# Antibody Fv designs against the small subunit of 3-isopropylmalate dehydratase

The starting design is an antibody Fv modelled with loops from both chains resting on the small subunit of a Hyphomicrobiales 3-isopropylmalate dehydratase. All structures and binding outcomes here are predicted, not measured.

Target sequence: MRKIDRLVSPAACLMADNISTDIISPSYLYLRPRSAYATGLFSPWRYNEDGSPNADFPLNQPGMGEAKILVTGPNFGCGSSREIAVWCLQDYGIDCVIGTSFGDIFFENALKSGLVAIKLAEADVERLVSVLQVSDQPVLVVDLTSQTIGMPDATAMPFAMDEFRRTAHIDGLDEIDIILRCLPDIESFQHRAHTETPWLLESTRPAIQS

Starting design: VH: EVQLVESGGGLIQPGGSLRLSCAASGLILDDYVMSWVRQAPGKGLEWVSVIVDDSNIKYADSVKGRFTISRDNSKNTLYLQMNSLRAEDTAVYYCARLDYGESSWGQGTLVTVSS VL: DIQMTQSPSSLSASVGDRVTITCQASQDILQFLNWYQQKPGKAPKLLIYDADTLQTGVPSRFSGSGSGTDFTFTISSLQPEDIATYYCQQDYKLELTFGQGTRLEIK

This is the structural model for those sequences.
Amino acid sequence: MRKIDRLVSPAACLMADNISTDIISPSYLYLRPRSAYATGLFSPWRYNEDGSPNADFPLNQPGMGEAKILVTGPNFGCGSSREIAVWCLQDYGIDCVIGTSFGDIFFENALKSGLVAIKLAEADVERLVSVLQVSDQPVLVVDLTSQTIGMPDATAMPFAMDEFRRTAHIDGLDEIDIILRCLPDIESFQHRAHTETPWLLESTRPAIQS
Amino acid sequence: EVQLVESGGGLIQPGGSLRLSCAASGLILDDYVMSWVRQAPGKGLEWVSVIVDDSNIKYADSVKGRFTISRDNSKNTLYLQMNSLRAEDTAVYYCARLDYGESSWGQGTLVTVSS
Amino acid sequence: DIQMTQSPSSLSASVGDRVTITCQASQDILQFLNWYQQKPGKAPKLLIYDADTLQTGVPSRFSGSGSGTDFTFTISSLQPEDIATYYCQQDYKLELTFGQGTRLEIK
Repeated sequence: MRKIDRLVSPAACLMADNISTDIISPSYLYLRPRSAYATGLFSPWRYNEDGSPNADFPLNQPGMGEAKILVTGPNFGCGSSREIAVWCLQDYGIDCVIGTSFGDIFFENALKSGLVAIKLAEADVERLVSVLQVSDQPVLVVDLTSQTIGMPDATAMPFAMDEFRRTAHIDGLDEIDIILRCLPDIESFQHRAHTETPWLLESTRPAIQS
Repeated sequence: EVQLVESGGGLIQPGGSLRLSCAASGLILDDYVMSWVRQAPGKGLEWVSVIVDDSNIKYADSVKGRFTISRDNSKNTLYLQMNSLRAEDTAVYYCARLDYGESSWGQGTLVTVSS
Repeated sequence: DIQMTQSPSSLSASVGDRVTITCQASQDILQFLNWYQQKPGKAPKLLIYDADTLQTGVPSRFSGSGSGTDFTFTISSLQPEDIATYYCQQDYKLELTFGQGTRLEIK
């Protein structure tokens, strides 16, 4: 995945609850080459019926064409499990999504693909949105090293992130790198299984031994 | 050249089961979204099922719970397991790859559900 | 599922006539509408995708238009070999529903 330790970008506010993968990455995209993913992102909302850009959609507003950060309502990425939803966001140019909650599988797929997903308390999201809406330059500084979001009013907001997840983004780990970092733990588990519960191994195929 | 060859059709009694196969050559099934489409004698086309991957499968309401789409990538073969067959399932069944701007169809296999 | 309604269900026309078939979707499908031709005993053939894009090798007398919910398929000058049943089909969702078909005959 791409290394991200510090991200400075305009942030667009798409404040709707339960934005499903049907909205993020409409299922027709499974029938299209990946070159269509950026165009297909949020297509039910991002375009008018005639195919022209919907001027009311947050990413189509002045100054938001290069936004890499999206602030959303709760349960973003709910619905069917789809890696394609994360890929659509990334192919469009979104590197970070901030909200109170995400669909569970969307949240896991975000890590796999290197999309930064940040969970904040409801009050913190409300504060973030209010500061962005009144700012002439709604730019956020997302710093994974310090675990802070720098805001346009010159204040910073702390955020929590699982250490493994944070390190994976900062170091740019892919799925193979994540597996290789778990290898000592797999070997320790195999050793404990052979030593402590050998009867479980007698009825199964041999575990991985390295 | 892409070829899709359906097999496994035949005459079956209501309540019976049948498995259709679609052998593919000239493409690797795992790379594509694959569909089953049926056509009752003298009637129009009806989409039946689609498989994107093991986690992304859709069925028409008329067959949900009775039909199962699957594929075996080692044999490059698509399957349709049809259970609890009804007279209204009588149709020619097509295996199809229906990508953007692409359309590959087999010749179809006839399933007749009759007493 | 998205319901696709074609009109008319059957049509008779003379060689050289302009033929028009309409298709209405039960919801907005943008431009994700395909037109198929099926001759007796044959698998369907894709003529038009994305509502208005002609497939490679398809004669220019065939055309399509529309977006949203209302779509039109046109044969500008009917030829004897155009005897077939024509289907619209949406690929906006993976539930790839077809219209009921329009049977085209020559007078």

Antibody residues are marked heavy or light and numbered sequentially along each chain; unmarked residues are the target's. Heavy Val33, heavy Val52 and light Leu94 gather around the target's helical Tyr30 and Leu31, while light Phe32 and light Tyr92 meet Tyr28. Arg32, in the adjoining loop, forms salt bridges with light Asp50 and light Asp91. Each design is built from and compared with the incumbent, the best design so far.

## The helix and the neighbouring arginine

The first replacement is heavy L98E, at a leucine that only grazes Leu31. Predicted affinity is essentially unchanged. The glutamate stays equally peripheral. Heavy Val33 loses Tyr30 and heavy Tyr100 loses its backbone hydrogen bond to Leu31, but new packing of light Asp91 on Leu31 may compensate.

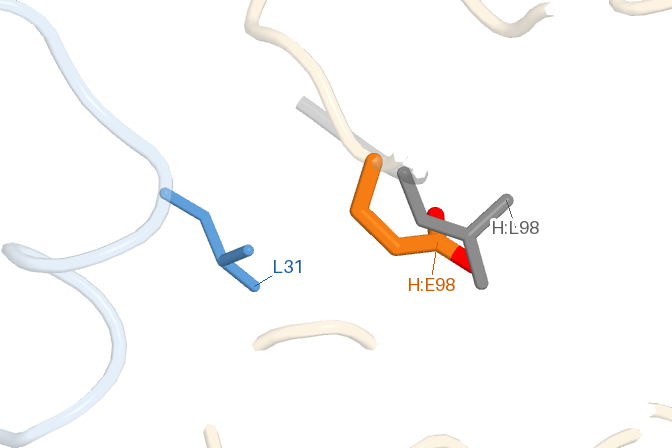
Heavy L98E beside Leu31, with the old side chain gray, the new one orange and target residues blue, as in all close-ups. Here and below, any dashes link polar atoms that lie close in one sampled model; only those that persist from model to model count as bonds in the text.

Heavy V52G and D99G remove a valine that rests on Tyr30 and an aspartate that brushes Leu31. Predicted binding is far weaker, and no reliable pose emerges. Lost packing and greater loop flexibility are plausible causes, though the replacements cannot be separated.

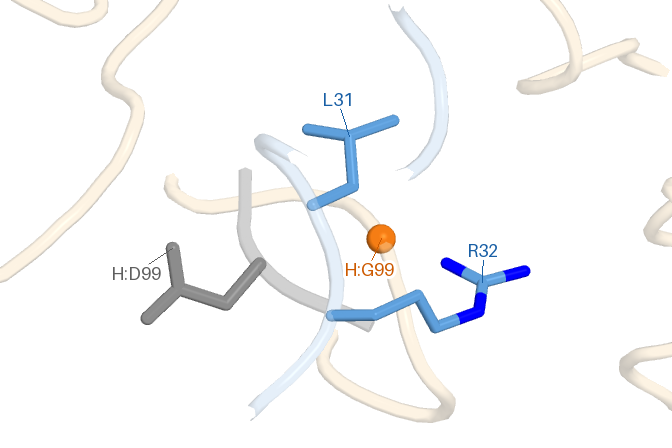
Heavy D99G near Leu31 and Arg32.

Light D50E and Y92N alter a salt-bridge partner of Arg32 and a ring lying against Tyr28. The design performs about equally in silico. The pose shifts, leaving light Glu50 without a stable contact and light Asn92 skimming Tyr28 and Arg32. A new backbone hydrogen bond from light Asp91 to Arg32 may offset the losses.

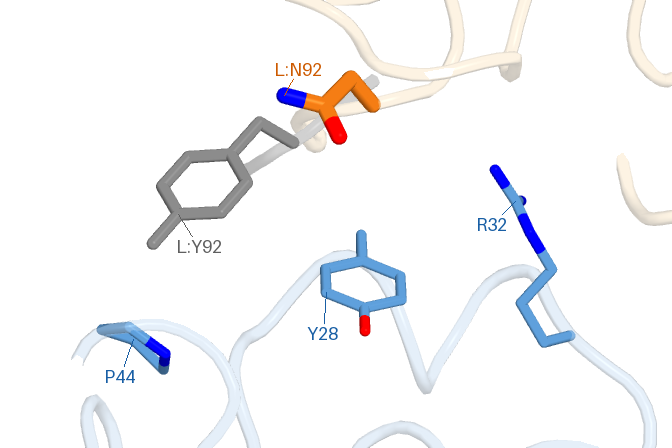
Light Y92N with Tyr28, Arg32 and Pro44.

Heavy V33Q replaces the valine nestled against Tyr30 and Leu31. Predicted affinity decreases sharply, with no dependable placement on the target. Glutamine is probably too long or too polar for this nonpolar patch.

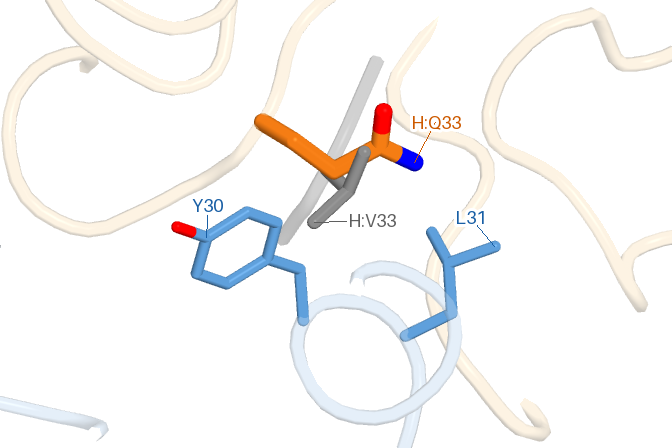
Heavy V33Q beside Tyr30 and Leu31.

Heavy E102K reverses a charge at a position with no persistent target contact. Predicted binding is comparable. The lysine also stays clear of the target, and the bridge from light Asp50 to Arg32 again disappears, suggesting it is dispensable.

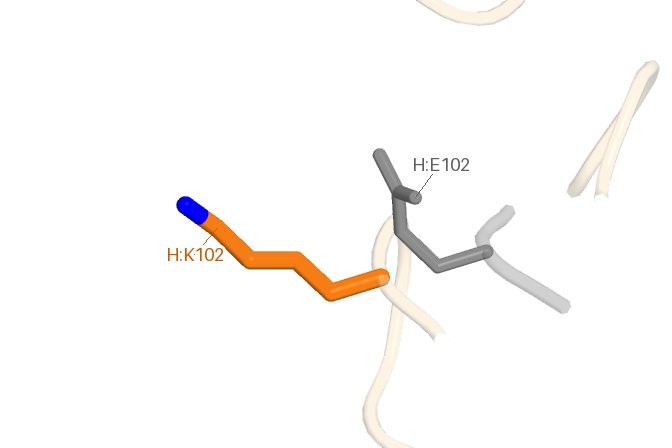
Heavy E102K, with no target residue close enough to draw.

The next design combines heavy V33T, at the contact with Tyr30 and Leu31, with light L30I and Y92E, whose original residues graze Ser43 and lie against Tyr28, respectively. It underperforms in silico, and its pose is uncertain. Threonine keeps valine's shape but adds a hydroxyl, which may suit the nonpolar patch poorly; either light replacement could also be responsible.

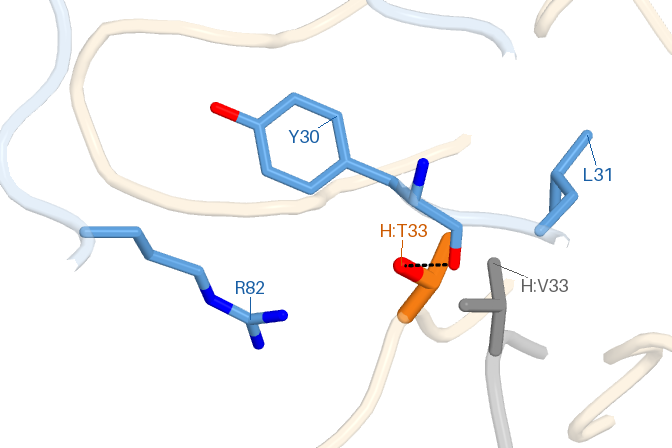
Heavy V33T with Tyr30, Leu31 and Arg82.

Heavy Y100R removes a ring that leans on Arg32, at a position whose backbone hydrogen-bonds to Leu31. It comes with light L94I, at a leucine touching Ser27, Tyr30 and Leu31. The design is predicted to bind more weakly and finds no convincing pose. Repulsion from Arg32 is one possible explanation, and a poor fit for isoleucine's different branching is another.

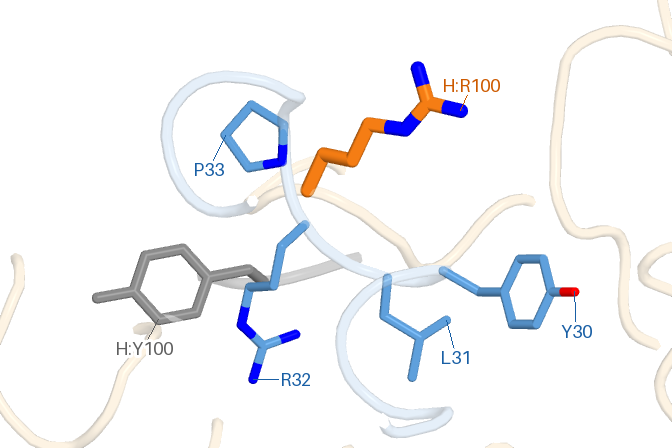
Heavy Y100R near Tyr30, Leu31, Arg32 and Pro33.

## The CDR3 loops

Light Y92S trims away the ring that contacts Tyr28. Predicted affinity stays about level. Serine hardly reaches Tyr28, and light Asp91 again gains a backbone hydrogen bond to Arg32. The tyrosine appears to contribute little that cannot be made up elsewhere.

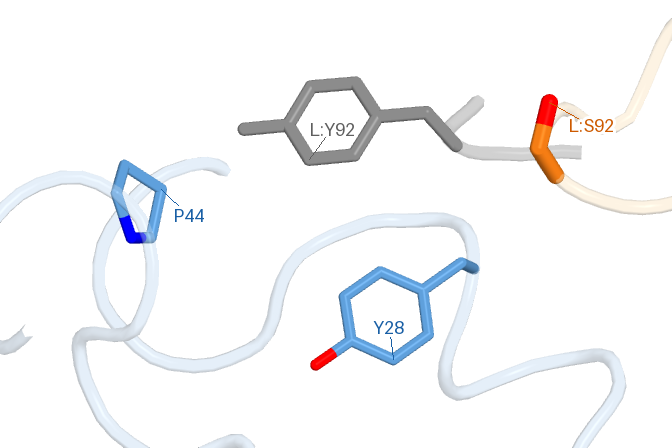
Light Y92S with Tyr28 and Pro44.

Light L94H changes only the leucine lying across Ser27, Tyr30 and Leu31. The design is far inferior by the score and cannot be placed reliably. A rigid, polar imidazole probably fits the helix surface less well than leucine does.

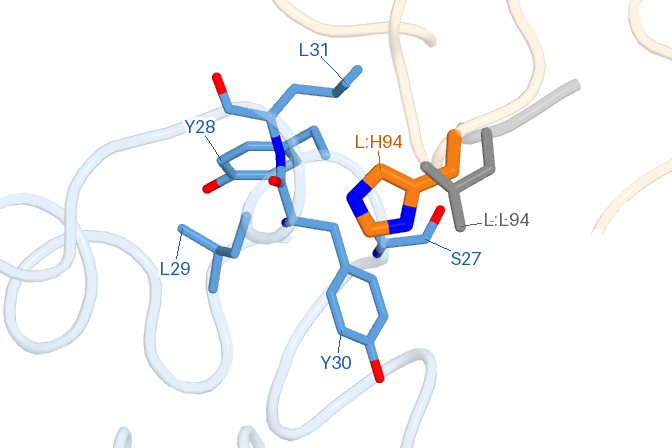
Light L94H laid onto the earlier design's pose, beside the target stretch from Ser27 to Leu31.

Light L96R replaces a leucine in marginal contact with Leu31. Predicted binding is much weaker, again without a trustworthy pose. So slight a contact does not explain the result, but a long, charged side chain may be hard to accommodate near Leu31.

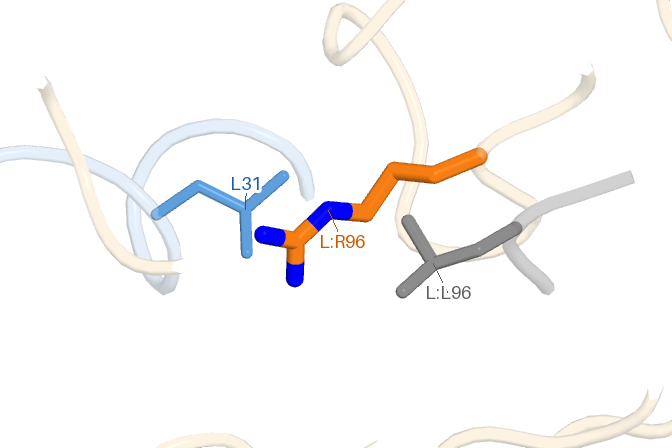
Light L96R near Leu31.

Heavy D99Y puts an aromatic ring in place of the aspartate at the edge of Leu31. This design outperforms the incumbent in silico and takes its place. The tyrosine packs against Leu31, Arg32 and Pro33 and hydrogen-bonds to the Arg32 backbone. Its ring apparently covers surface that aspartate cannot reach, while keeping a polar group available for bonding.

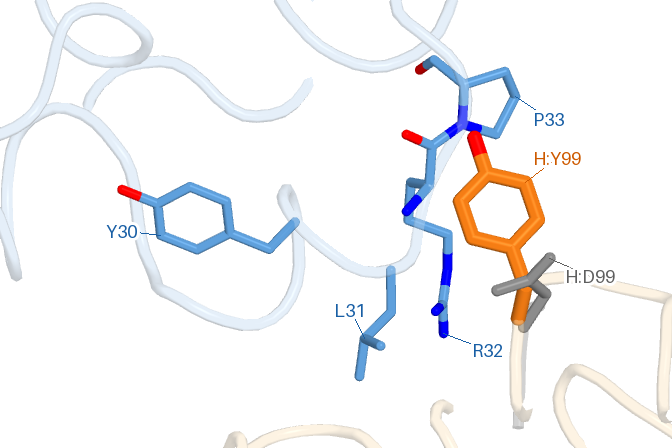
Heavy D99Y with Tyr30, Leu31, Arg32 and Pro33.

## The rim and the contacts around Arg32

Heavy N56L replaces an asparagine hydrogen-bonded to Tyr30, and light D28N neutralizes an aspartate close to the like-charged Glu49. Predicted affinity increases, and both replacements are carried forward. Heavy Leu56 rests on Tyr30, light Asn28 settles against Glu49, and heavy Ser55 gains a hydrogen bond to Arg82. Added nonpolar contact and relief of repulsion could each contribute.

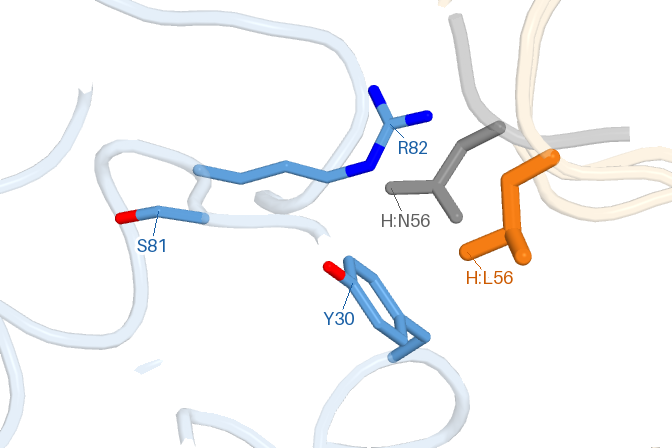
Heavy N56L with Tyr30, Ser81 and Arg82.

Heavy Y99D withdraws the tyrosine spanning Leu31 to Pro33, while light F32L replaces a ring touching Tyr28 and Arg32. The design is inferior by the score. The aspartate only skims Leu31 and light Leu32 retains just Tyr28, although light Asp91 picks up Leu31. Given the tyrosine's earlier benefit, its removal probably accounts for at least part of the decline.

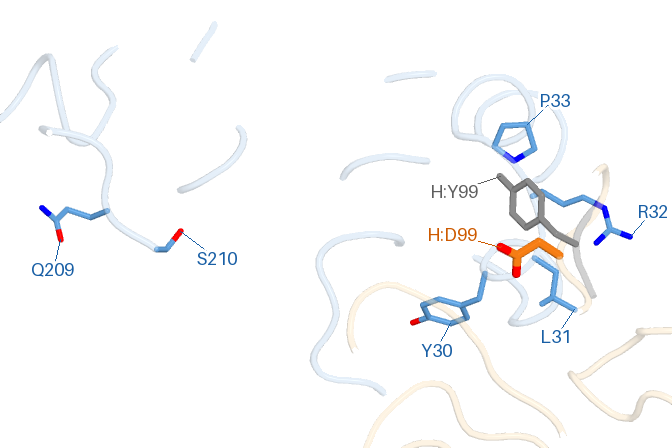
Heavy Y99D near Tyr30 to Pro33, Gln209 and Ser210.

Heavy D53P and light D91E alter aspartates that form salt bridges with Arg82 and Arg32, respectively. Predicted binding is weaker. Light Glu91 keeps its bridge and reaches Leu31, but the proline makes no lasting contact, heavy Ser55 releases Arg82 and heavy Tyr99 leaves Pro33. New contacts from heavy Asp54 to Tyr30 and light Asn28 to the Glu49 backbone do not make up the difference. Losing Arg82 is a plausible cause, though neither replacement is tested alone.

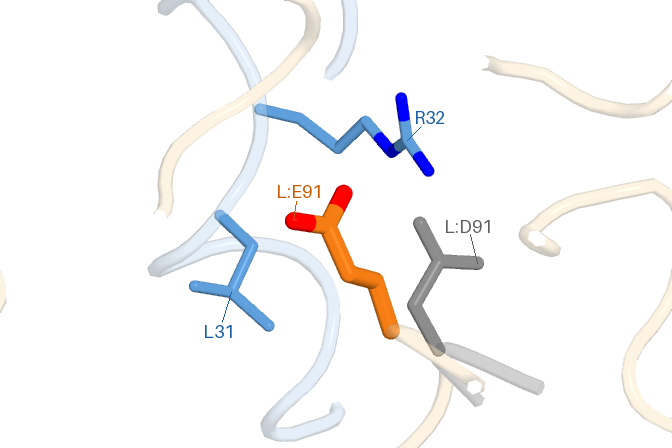
Light D91E beside Leu31 and Arg32.

Heavy Y99D is next paired with light D91E, changing both the ring over Leu31 to Pro33 and the bridge to Arg32. Predicted affinity decreases. The glutamate again holds Arg32 and touches Leu31, and light Tyr92 gains a backbone hydrogen bond with Tyr28. However, heavy Asp99 makes little contact, heavy Val33 loses Tyr30 and light Asn28 loses Glu49. The longer acid seems unable to compensate for the missing ring and may carry its own cost.

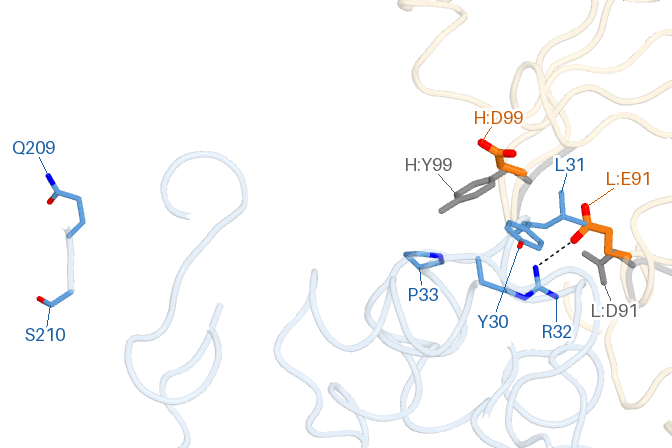
Heavy Y99D and light D91E with Tyr30 to Pro33, Gln209 and Ser210.

## The light chain and the Ser43 to Glu49 loop

Light F32I, T53E and Y92W replace, in order, the ring against Tyr28 and Arg32, a threonine with no consistent target contact, and the other ring on Tyr28. The design is predicted to bind more tightly and becomes the incumbent. Light Trp92 spreads over Pro26, Tyr28 and Pro44, with a backbone hydrogen bond to Ser27. Light Ile32 keeps Tyr28, and light Glu53 remains unengaged. Light Leu30 now packs against Ser43 and Tyr47, and light Ser67 bonds to the Glu49 backbone, while light Leu94 gives up Tyr30 and Leu31. The broad indole may extend the interface where smaller residues cannot, but its share is not isolated.

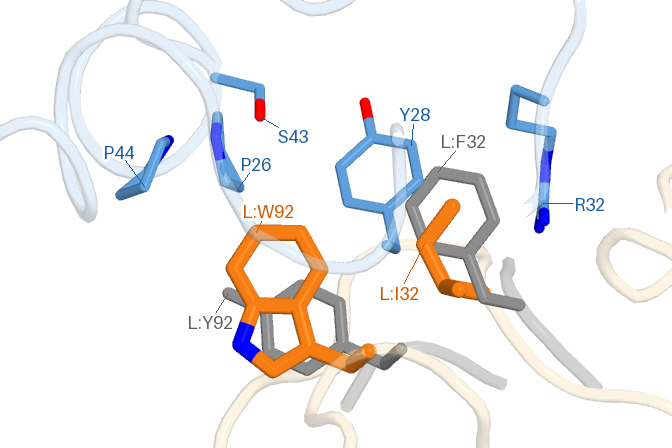
Light Y92W and F32I with Pro26, Tyr28, Arg32, Ser43 and Pro44.

Light L30R replaces the leucine now seated on Ser43 and Tyr47. The design underperforms in silico. Arginine instead lies against Pro44 and hydrogen-bonds to its backbone, and light Gly68 loses a backbone hydrogen bond with Glu49. Leucine's compact packing probably holds this loop better.

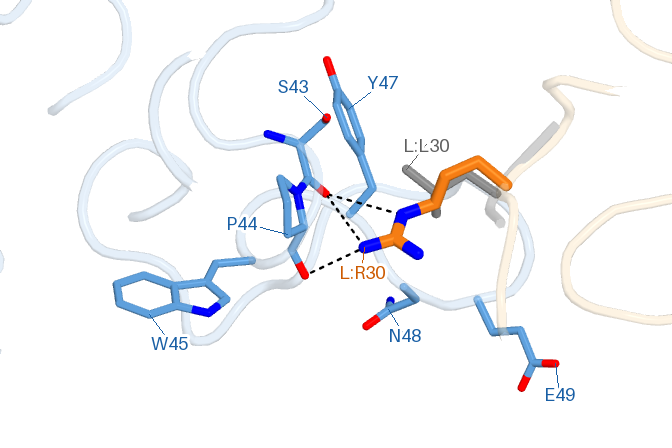
Light L30R beside Ser43, Pro44, Trp45, Tyr47, Asn48 and Glu49.

## What the target favors

The best design carries heavy N56L and D99Y with light D28N, F32I, T53E and Y92W. Its modelled interface is well defined, and its predicted binding is far stronger than that of the starting design.

Final design: VH: EVQLVESGGGLIQPGGSLRLSCAASGLILDDYVMSWVRQAPGKGLEWVSVIVDDSLIKYADSVKGRFTISRDNSKNTLYLQMNSLRAEDTAVYYCARLYYGESSWGQGTLVTVSS VL: DIQMTQSPSSLSASVGDRVTITCQASQNILQILNWYQQKPGKAPKLLIYDADELQTGVPSRFSGSGSGTDFTFTISSLQPEDIATYYCQQDWKLELTFGQGTRLEIK

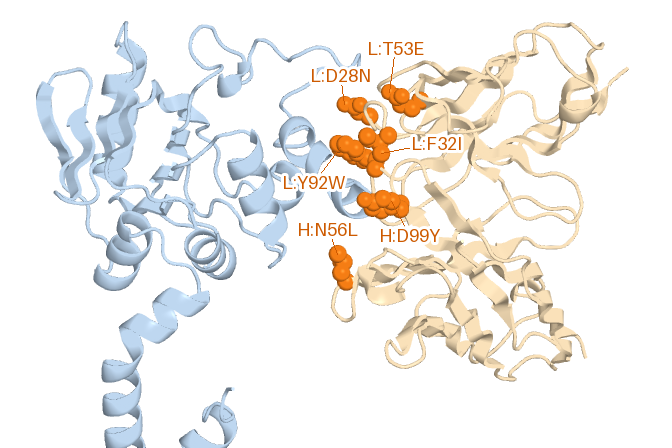
The final complex, with the target pale blue, the binder pale orange and side chains that differ from the start as orange spheres.

The predictions favor nonpolar cover for Tyr30 and Leu31, supplied by heavy Val33, Val52 and Leu56, and aromatic rings along Leu31 to Pro33, supplied by heavy Tyr99 and Tyr100. Heavy Tyr99 is the one gain demonstrated alone. Acids at light 91 and heavy 53 pair with Arg32 and Arg82, whereas the bridge from light Asp50 appears optional.

Toward Tyr28 and the loop beyond, the favored combination is tryptophan at light 92, aliphatic residues at light 30 and 32, and a neutral residue at light 28 beside Glu49, whose backbone bonds to framework residues light Ser67 and Gly68. The predictions argue against glutamine at heavy 33, histidine at light 94, arginine at light 30 or 96, and a return to aspartate at heavy 99. Charge changes at heavy 98 and 102 are tolerated but bring no predicted benefit.